# Fitting a helical minibinder to a PepSY domain-containing protein

A surface built from strands and loops poses a mixed chemical problem. A binder must cover greasy side chains without stranding the polar groups beside them, which lose their water when the surfaces meet. Here that surface belonged to a bacterial PepSY domain-containing protein, and the binder was a helical miniprotein of 65 residues. All structures and effects on binding were computed, not measured.

Target sequence: MRKRKACMGRIGIRLACALALAAGLAVTPAYAAGWSQEGDVWYYYDEYGEQKSGWVQAAEDGLWYYLDSETKRWVRRPALDTEAAVRLMENAVKKLGYYQNEEQPVEIREDWRDERTVYMSVRMVTGPNSDTRLNDYEVNRRTGAVKAAVGESFNLYD

Starting binder: MKAEEVLILKIEIVILAVKLGDEAMLDYVDDIFEEFLKKGKKNFDKIINYLQDIYNQLEKKEKKQ

Co-folded model of the target and the binder:
């Protein structure tokens, strides 16, 4: 995550942030919700001026980010427990683009894991208690490397 | 790409089969896809043509309503 200059081109919340930054003032009120870079570290603020922690879906891009529970800083490469694997795979599926539709929900599920690999599926909900598997993914727990049953390989941390 | 085309066709077939309540078609598509994976994902043109034919059949069903 980089540069906040793009904020200057937007009306509303971004205008208040941009004006405060131009004046050299720290801005943490309700107008400053979202990302803030403080030195080499990124934080995510809620509408009350508090730093968020844990998994947060950013309003700016709809992607999930992990904010350290202690320091509140963005963690670029979180360890791949089940929640992390699901959130980062949700990001990847959104970036791929071809699962997006307005008709049926698409869910990402961890099916099982072993010492090295998280085995995941992308599924379409087809009824109250039914779904159809669209694809399978194997995630390397250490590296974030992903192999698809059908389609391109990628890395969850990219 | 051919892999992306397979996935898009499968997605569209599932959406349309759900709309029509065609549970037998959902099962049939699952079987075809699993067989394709078992054979090592060869013959992308063949699976694409097969899925396209299925999609066309479902589309005709929808339009006759």
């Amino acid at each position: 995550m980089r540069k906040r200059k793009a904020c200057m081109g937007r009306i509303g919340i971004r205008l208040a942030c941009a004006l405060a930054l131009a004046a050299g003032l720290a801005v943490t009120p309700a107008y400053a919700a979202g990302w803030s870079q403080e030195g080499d570290v990124w934080y995510y603020y809620d509408e009350y001026g508090e730093q968020k922690s844990g998994w947060v879906q950013a309003a700016e891009d709809g992607l999930w980010y992990y904010l350290d529970s202690e320091t509140k800083r963005w963690v670029r490469r979180p360890a791949l427990d089940t929640e992390a694997a699901v959130r980062l795979m949700e990001n990847a599926v959104k970036k791929l683009g071809y699962y997006q539709n307005e008709e049926q929900p698409v869910e990402i599920r961890e099916d099982w894991r072993d010492e090295r690999t998280v085995y995941m599926s992308v599924r379409m909900v087809t009824g109250p208690n039914s779904d159809t598997r669209l694809n399978d993914y194997e995630v390397n727990r250490r590296t974030g490397a992903v192999k698809a049953a059908v389609g391109e390989s990628f890395n969850l941390y990219d | 790409m051919k892999a992306e085309e397979v996935l898009i066709l499968k997605i569209e077939i599932v959406i349309l089969a759900v709309k029509l309540g065609d549970e037998a078609m959902l099962d049939y598509v699952d079987d075809i896809f699993e067989e394709f994976l078992k054979k090592g994902k060869k013959n992308f043109d063949k699976i694409i043509n097969y899925l396209q034919d299925i999609y066309n059949q479902l589309e005709k069903k929808e339009k006759k309503q």

In the starting model, the binder's first helix lay across the target's strand residues Met124 and Leu134 and its loop residues Tyr98 and Tyr99. The second helix and the loop after it reached the target's Ala149 and Val150. Each step mutated the best design so far, called the incumbent.

## 1. Lys10

The first mutation put isoleucine in place of Lys10, a first-helix residue that hydrogen-bonded to the backbone of the target's Arg133 and rested against Leu134. On this prediction, it would make binding far weaker, so the starting design stayed.

The variant could not be placed reliably on the target. Isoleucine offers hydrocarbon but no side-chain donor, so the missing hydrogen bond was a plausible cause.

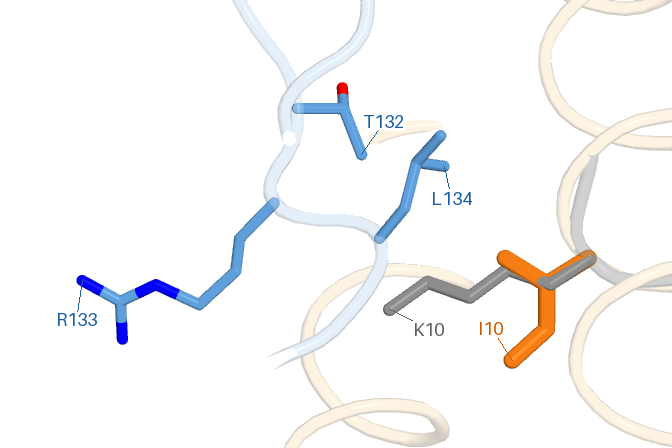
Isoleucine (orange) in place of Lys10 (gray), laid onto the earlier design's pose, with target Thr132, Arg133 and Leu134 in blue. Each close-up shows one of several predicted models, with close polar atoms joined by dashes; the text counts only contacts that most of the models share.

## 2. Ile15

Alanine went in place of Ile15, which lay against the target's Asn101, Glu103 and Met124 from the first helix. The likely effect, as modelled, was weaker binding, and the mutation was dropped.

Ala15 only grazed target Asn101, Gln104 and Met124. Binder Ile11 picked up contacts with Asn101 and Met124, but in this design they apparently did not make up for the lost bulk.

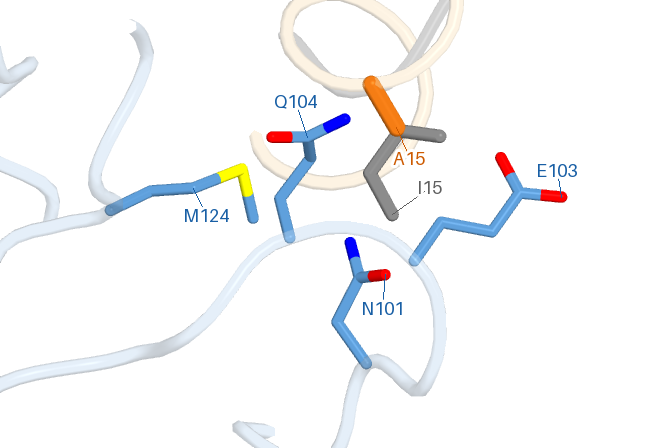
Alanine in place of Ile15, with target Asn101, Glu103, Gln104 and Met124.

## 3. Leu37

This step put isoleucine in place of Leu37, a second-helix residue touching the target's Ala149. The computed verdict was that the change was inconsequential, and the incumbent stood.

Ile37 kept that contact and added target Val150, which binder Phe36 now also touched. The two isomers probably covered this loop about equally well.

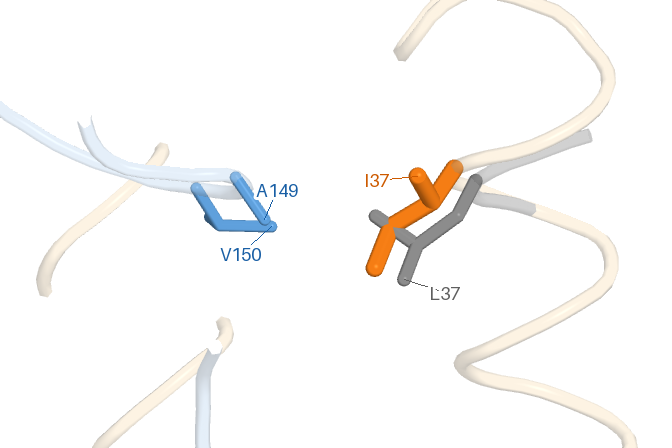
Isoleucine in place of Leu37, beside target Ala149 and Val150.

## 4. Asp30

Asparagine went in place of Asp30, which only brushed the target's Thr132 and Arg133 from the second helix. For this mutation, predicted binding held steady, and aspartate was retained.

Asn30 made the same faint contacts. The negative charge seemed to contribute little, despite the nearby arginine.

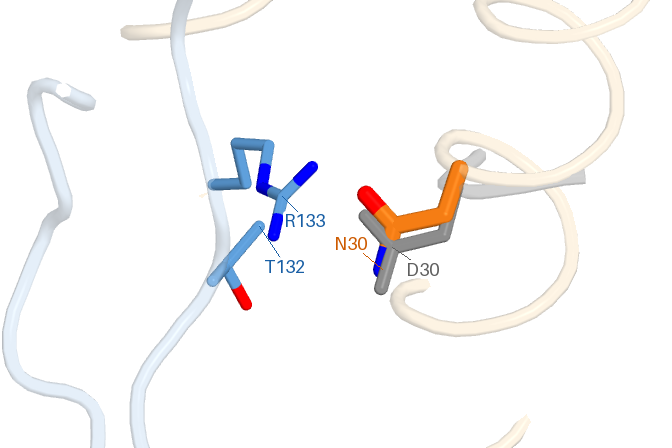
Asparagine in place of Asp30, with target Thr132 and Arg133.

## 5. Leu7 and Ile8

Alanine in place of Leu7 came with leucine in place of Ile8. Both original residues touched the target's Tyr98 from the first helix, and Leu7 also met Asn135 and Val150. The prediction for the pair: a far worse binder, which was discarded.

Ala7 touched target Tyr98 and Leu134 but no longer Asn135 or Val150, while Leu8 stayed on Tyr98. Contacts shifted along the helix, with binder Glu4 leaving Tyr98 and binder Ile11 leaving Tyr99. Shrinking residue 7 may have unsettled the helix, though neither mutation was tested alone.

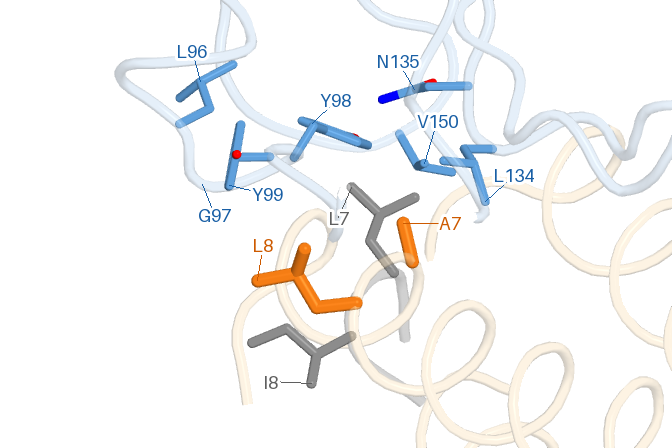
Alanine in place of Leu7 and leucine in place of Ile8, near target Tyr98, Tyr99, Leu134, Asn135 and Val150.

## 6. Asp30

Glutamate went in place of Asp30, lengthening the acid that skimmed the target's Thr132 and Arg133. The resulting design was predicted to bind about as tightly as the incumbent, which remained.

Glu30 formed a salt bridge with target Arg133. Such pairs often gain little, because attraction is offset by lost hydration and side-chain freedom, and that may have applied here.

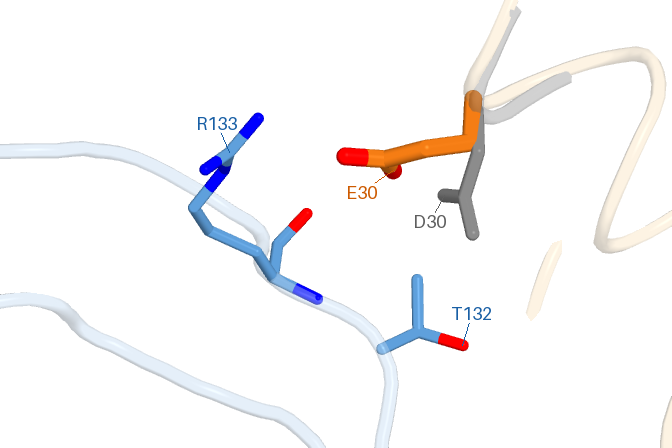
Glutamate in place of Asp30, with target Thr132 and Arg133.

## 7. Leu37

Tryptophan went in place of Leu37, a neighbor of the target's Ala149. On this prediction, the mutation would weaken binding, so leucine stayed.

Trp37 spread over target Arg133, Leu134, Asn135 and Ala149. However, binder Phe33 lost target Val150, and binder Lys41 lost both its packing and its backbone hydrogen bond with Ala149. The large ring probably displaced more useful interactions than it supplied.

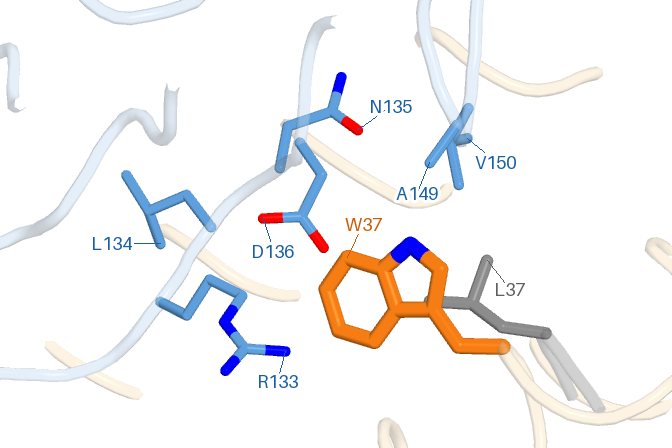
Tryptophan in place of Leu37, with target Arg133 through Asp136, Ala149 and Val150.

## 8. Leu7 and Val14

The first helix received isoleucine in place of Leu7 and leucine in place of Val14. Leu7 had contacted the target's Tyr98, Asn135 and Val150, and Val14 its Met124 and Thr132. The expected effect was much weaker binding, and neither mutation was kept.

Both new residues retained those partners, but binder Glu4, Ile11 and Ile15 lost target Tyr98, Tyr99 and Glu103, respectively, while other contacts appeared. Altered side-chain shapes may have reseated the helix, although the contacts did not clearly explain so large a loss.

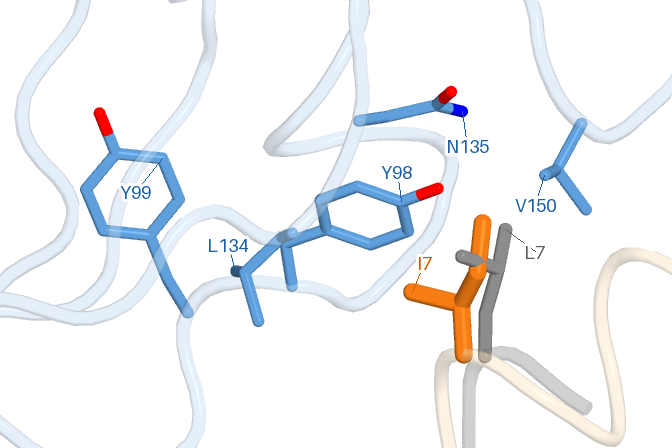
Isoleucine in place of Leu7, among target Tyr98, Tyr99, Leu134, Asn135 and Val150.

## 9. Val18

Alanine went in place of Val18, which met the target's Thr126 late in the first helix. The computed verdict was no appreciable change, leaving the incumbent in place.

Ala18 still reached Thr126, suggesting that a small side chain sufficed. Binder Lys41 stopped packing against target Ala149 without evident cost.

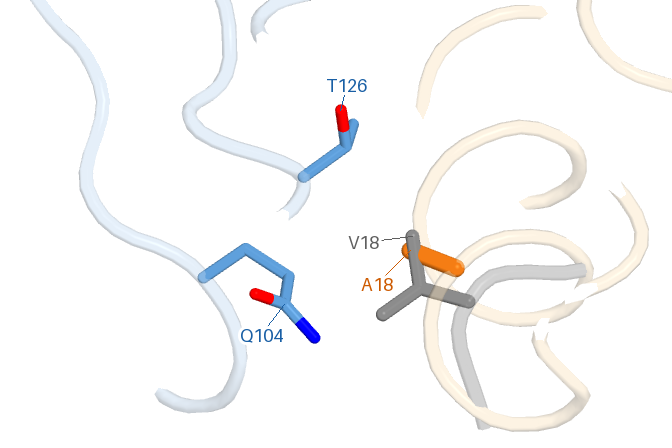
Alanine in place of Val18, with target Gln104 and Thr126.

## 10. Ile15 and Lys41

Arginine in place of Ile15 accompanied isoleucine in place of Lys41. Ile15 had covered the target's Asn101, Glu103 and Met124, while Lys41, in a binder loop, touched target Ala149 and hydrogen-bonded to its backbone. For this pair, predicted binding was far lower, and both were dropped.

No trustworthy bound arrangement emerged. Crowding by arginine, loss of the lysine's hydrogen bond, or both could have been responsible.

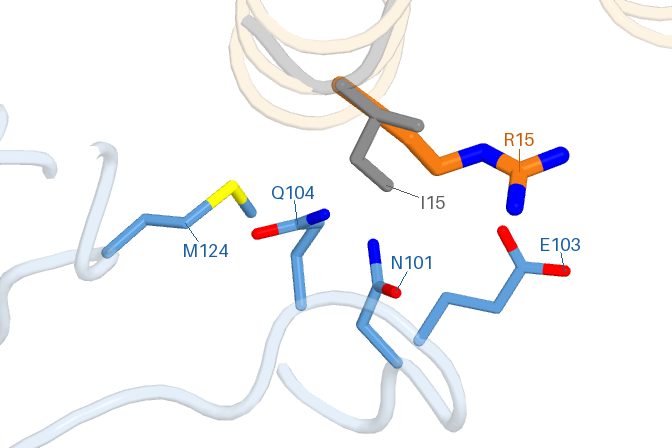
Arginine in place of Ile15, with target Asn101, Glu103, Gln104 and Met124.

## 11. Ile8 and Lys10

Valine went in place of Ile8, which touched the target's Tyr98, and leucine in place of Lys10, which engaged its Arg133 backbone and Leu134. The modelled result: a much worse binder, so the incumbent held.

The variant's position on the target was uncertain. As in step 1, a hydrocarbon had replaced the lysine, which again suggested a need for its donor, though Val8 may have contributed.

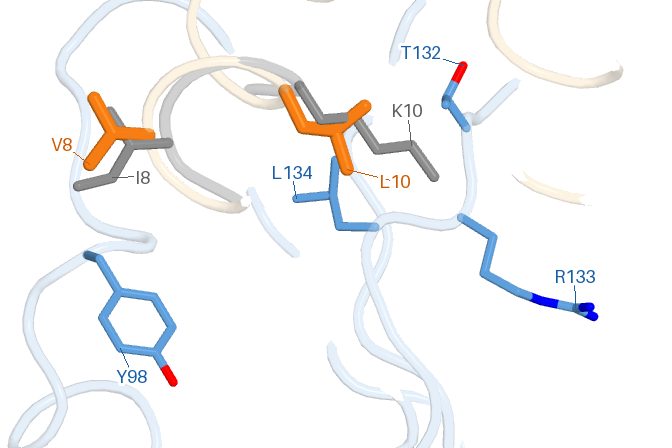
Leucine in place of Lys10 and valine in place of Ile8, laid onto the earlier pose, with target Tyr98, Thr132, Arg133 and Leu134.

## 12. Ile11 and Phe33

Valine in place of Ile11 came with tyrosine in place of Phe33. Ile11, in the first helix, had touched the target's Tyr99 and Leu134, and Phe33, in the second, its Val150. The resulting design was predicted to bind more tightly and became the incumbent.

Val11 lay against target Met124 and Leu134, while Tyr33 touched Leu134 and hydrogen-bonded to its backbone. Binder Lys10 gained a hydrogen bond to target Thr132, and binder Leu37 left Ala149. Better pairing with the strand's polar groups was a plausible explanation, but the credit could not be divided between the mutations.

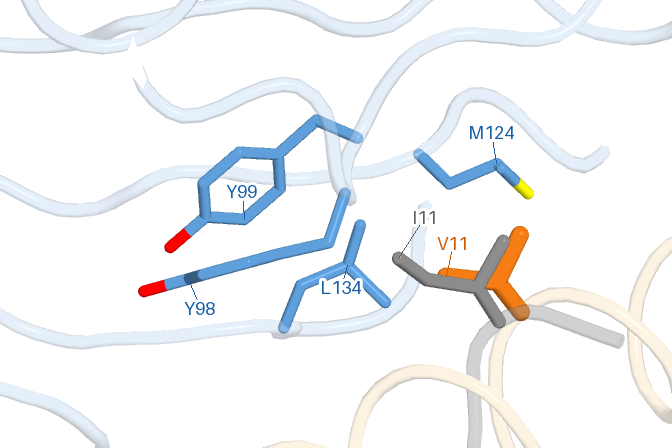
Valine in place of Ile11, with target Tyr98, Tyr99, Met124 and Leu134.

## 13. Ile13 and Ile15

The new incumbent received serine in place of Ile13, a first-helix residue without persistent target contact, and alanine in place of Ile15, which met the target's Asn101, Glu103 and Met124. On this prediction, the pair would make binding far weaker, and it was rejected.

The complex could not be modelled with confidence. Ile13 may have supported the binder's own fold, a job for which small, polar serine is poorly suited.

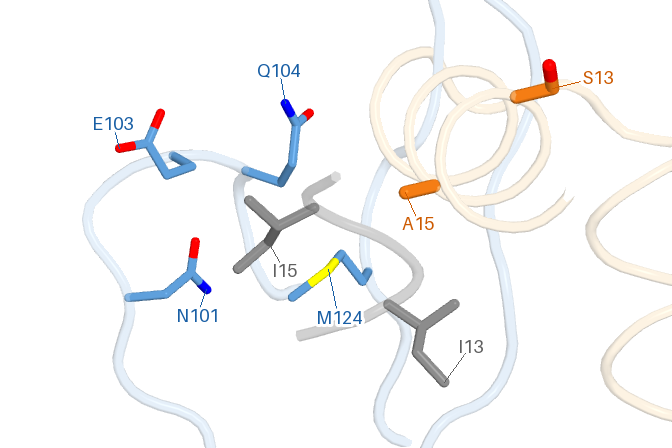
Alanine in place of Ile15 and serine in place of Ile13, laid onto the earlier pose, with target Asn101, Glu103, Gln104 and Met124.

## 14. Ile15

Alanine alone went in place of Ile15, shortening the side chain against the target's Asn101, Glu103 and Met124. The expected effect was binding neither stronger nor weaker, and isoleucine stayed.

Ala15 made only glancing contacts, and binder Val11 gained target Asn101. The same mutation had been costly in step 2, so its effect apparently depended on residues 11 and 33. Its neutrality here also implicated Ser13 in step 13, at least in combination with Ala15.

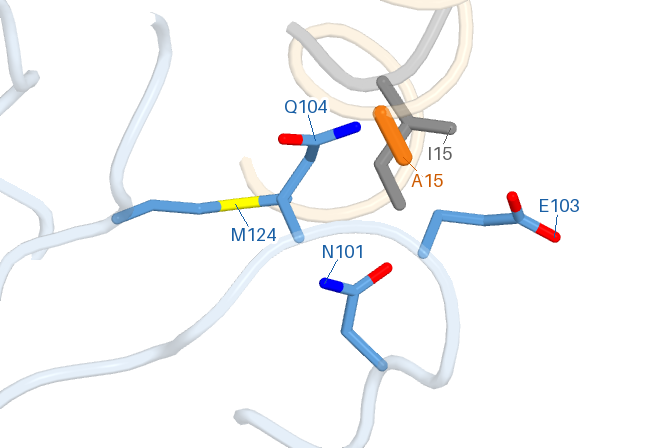
Alanine in place of Ile15, beside target Asn101, Glu103, Gln104 and Met124.

## 15. Val6 and Ile15

Alanine went in place of Val6, a first-helix residue with no lasting target contact, and glycine in place of Ile15, next to the target's Asn101, Glu103 and Met124. The computed verdict was detrimental, and neither was carried forward.

Ala6 likewise lacked steady contact, and Gly15 scarcely reached the target. Binder Val11 gained packing and a backbone hydrogen bond with target Asn101, while binder Glu4 approached the like-charged target Glu152. That repulsion or glycine's poor helix-forming tendency may have mattered, but a role for Ala6 could not be excluded.

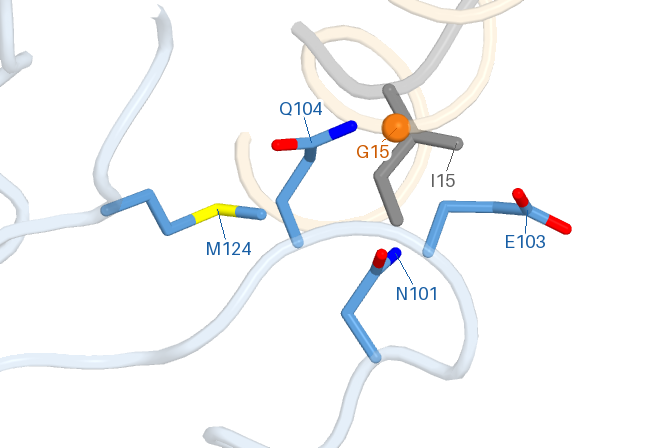
Glycine in place of Ile15, with target Asn101, Glu103, Gln104 and Met124.

## 16. Phe44

Tyrosine went in place of Phe44, a third-helix residue with no consistent target contact. For this mutation, predicted binding was higher, and the variant became the incumbent.

Tyr44 lightly touched target Ala149, Val150 and Gly151, and binder Val11 gained target Asn101. A hydroxyl may suit this rim of the interface, but such faint contacts did not fully explain the gain.

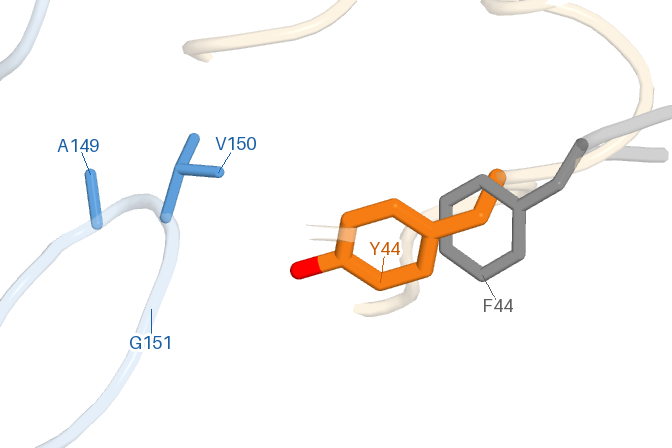
Tyrosine in place of Phe44, with target Ala149, Val150 and Gly151.

## The resulting design and its lessons

The best design carried Val11, Tyr33 and Tyr44. Its interface was modelled confidently, and it was predicted to bind far better than the start.

Final binder: MKAEEVLILKVEIVILAVKLGDEAMLDYVDDIYEEFLKKGKKNYDKIINYLQDIYNQLEKKEKKQ

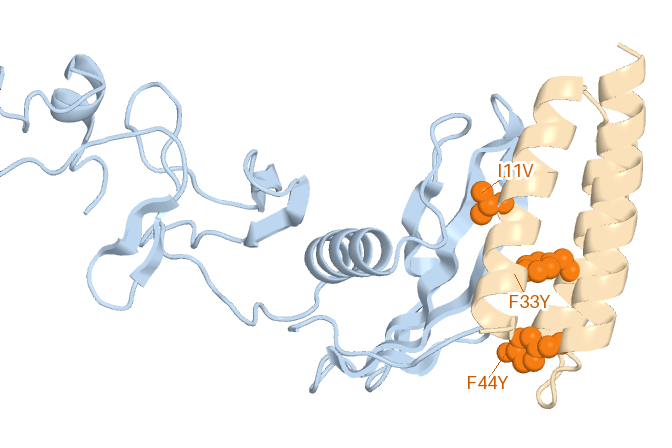
The whole final complex, with the target pale blue, the binder pale orange and side chains that differ from the start as orange spheres.

The predictions favored a hydrophobic first-helix face, with Leu7, Val11 and Val14 covering the target's Tyr98, Tyr99, Met124, Leu134 and Val150. Beside it, they favored hydrogen-bond donors for the target's strand backbone: lysine at binder position 10 and, together with Val11, tyrosine at 33. Tyrosine was also preferred to phenylalanine at 44. Binder position 37 suited a medium aliphatic residue, 18 accepted alanine, and 30 took aspartate, asparagine or glutamate alike. Isoleucine was the dependable choice at 15, where alanine was tolerated only alongside Val11 and Tyr33.

The predictions argued against a hydrocarbon at binder position 10, tryptophan at 37 and probably serine at 13. On evidence from paired mutations only, they also discouraged reshaping positions 7, 8 and 14, putting glycine or arginine at 15, and removing the donor at 41.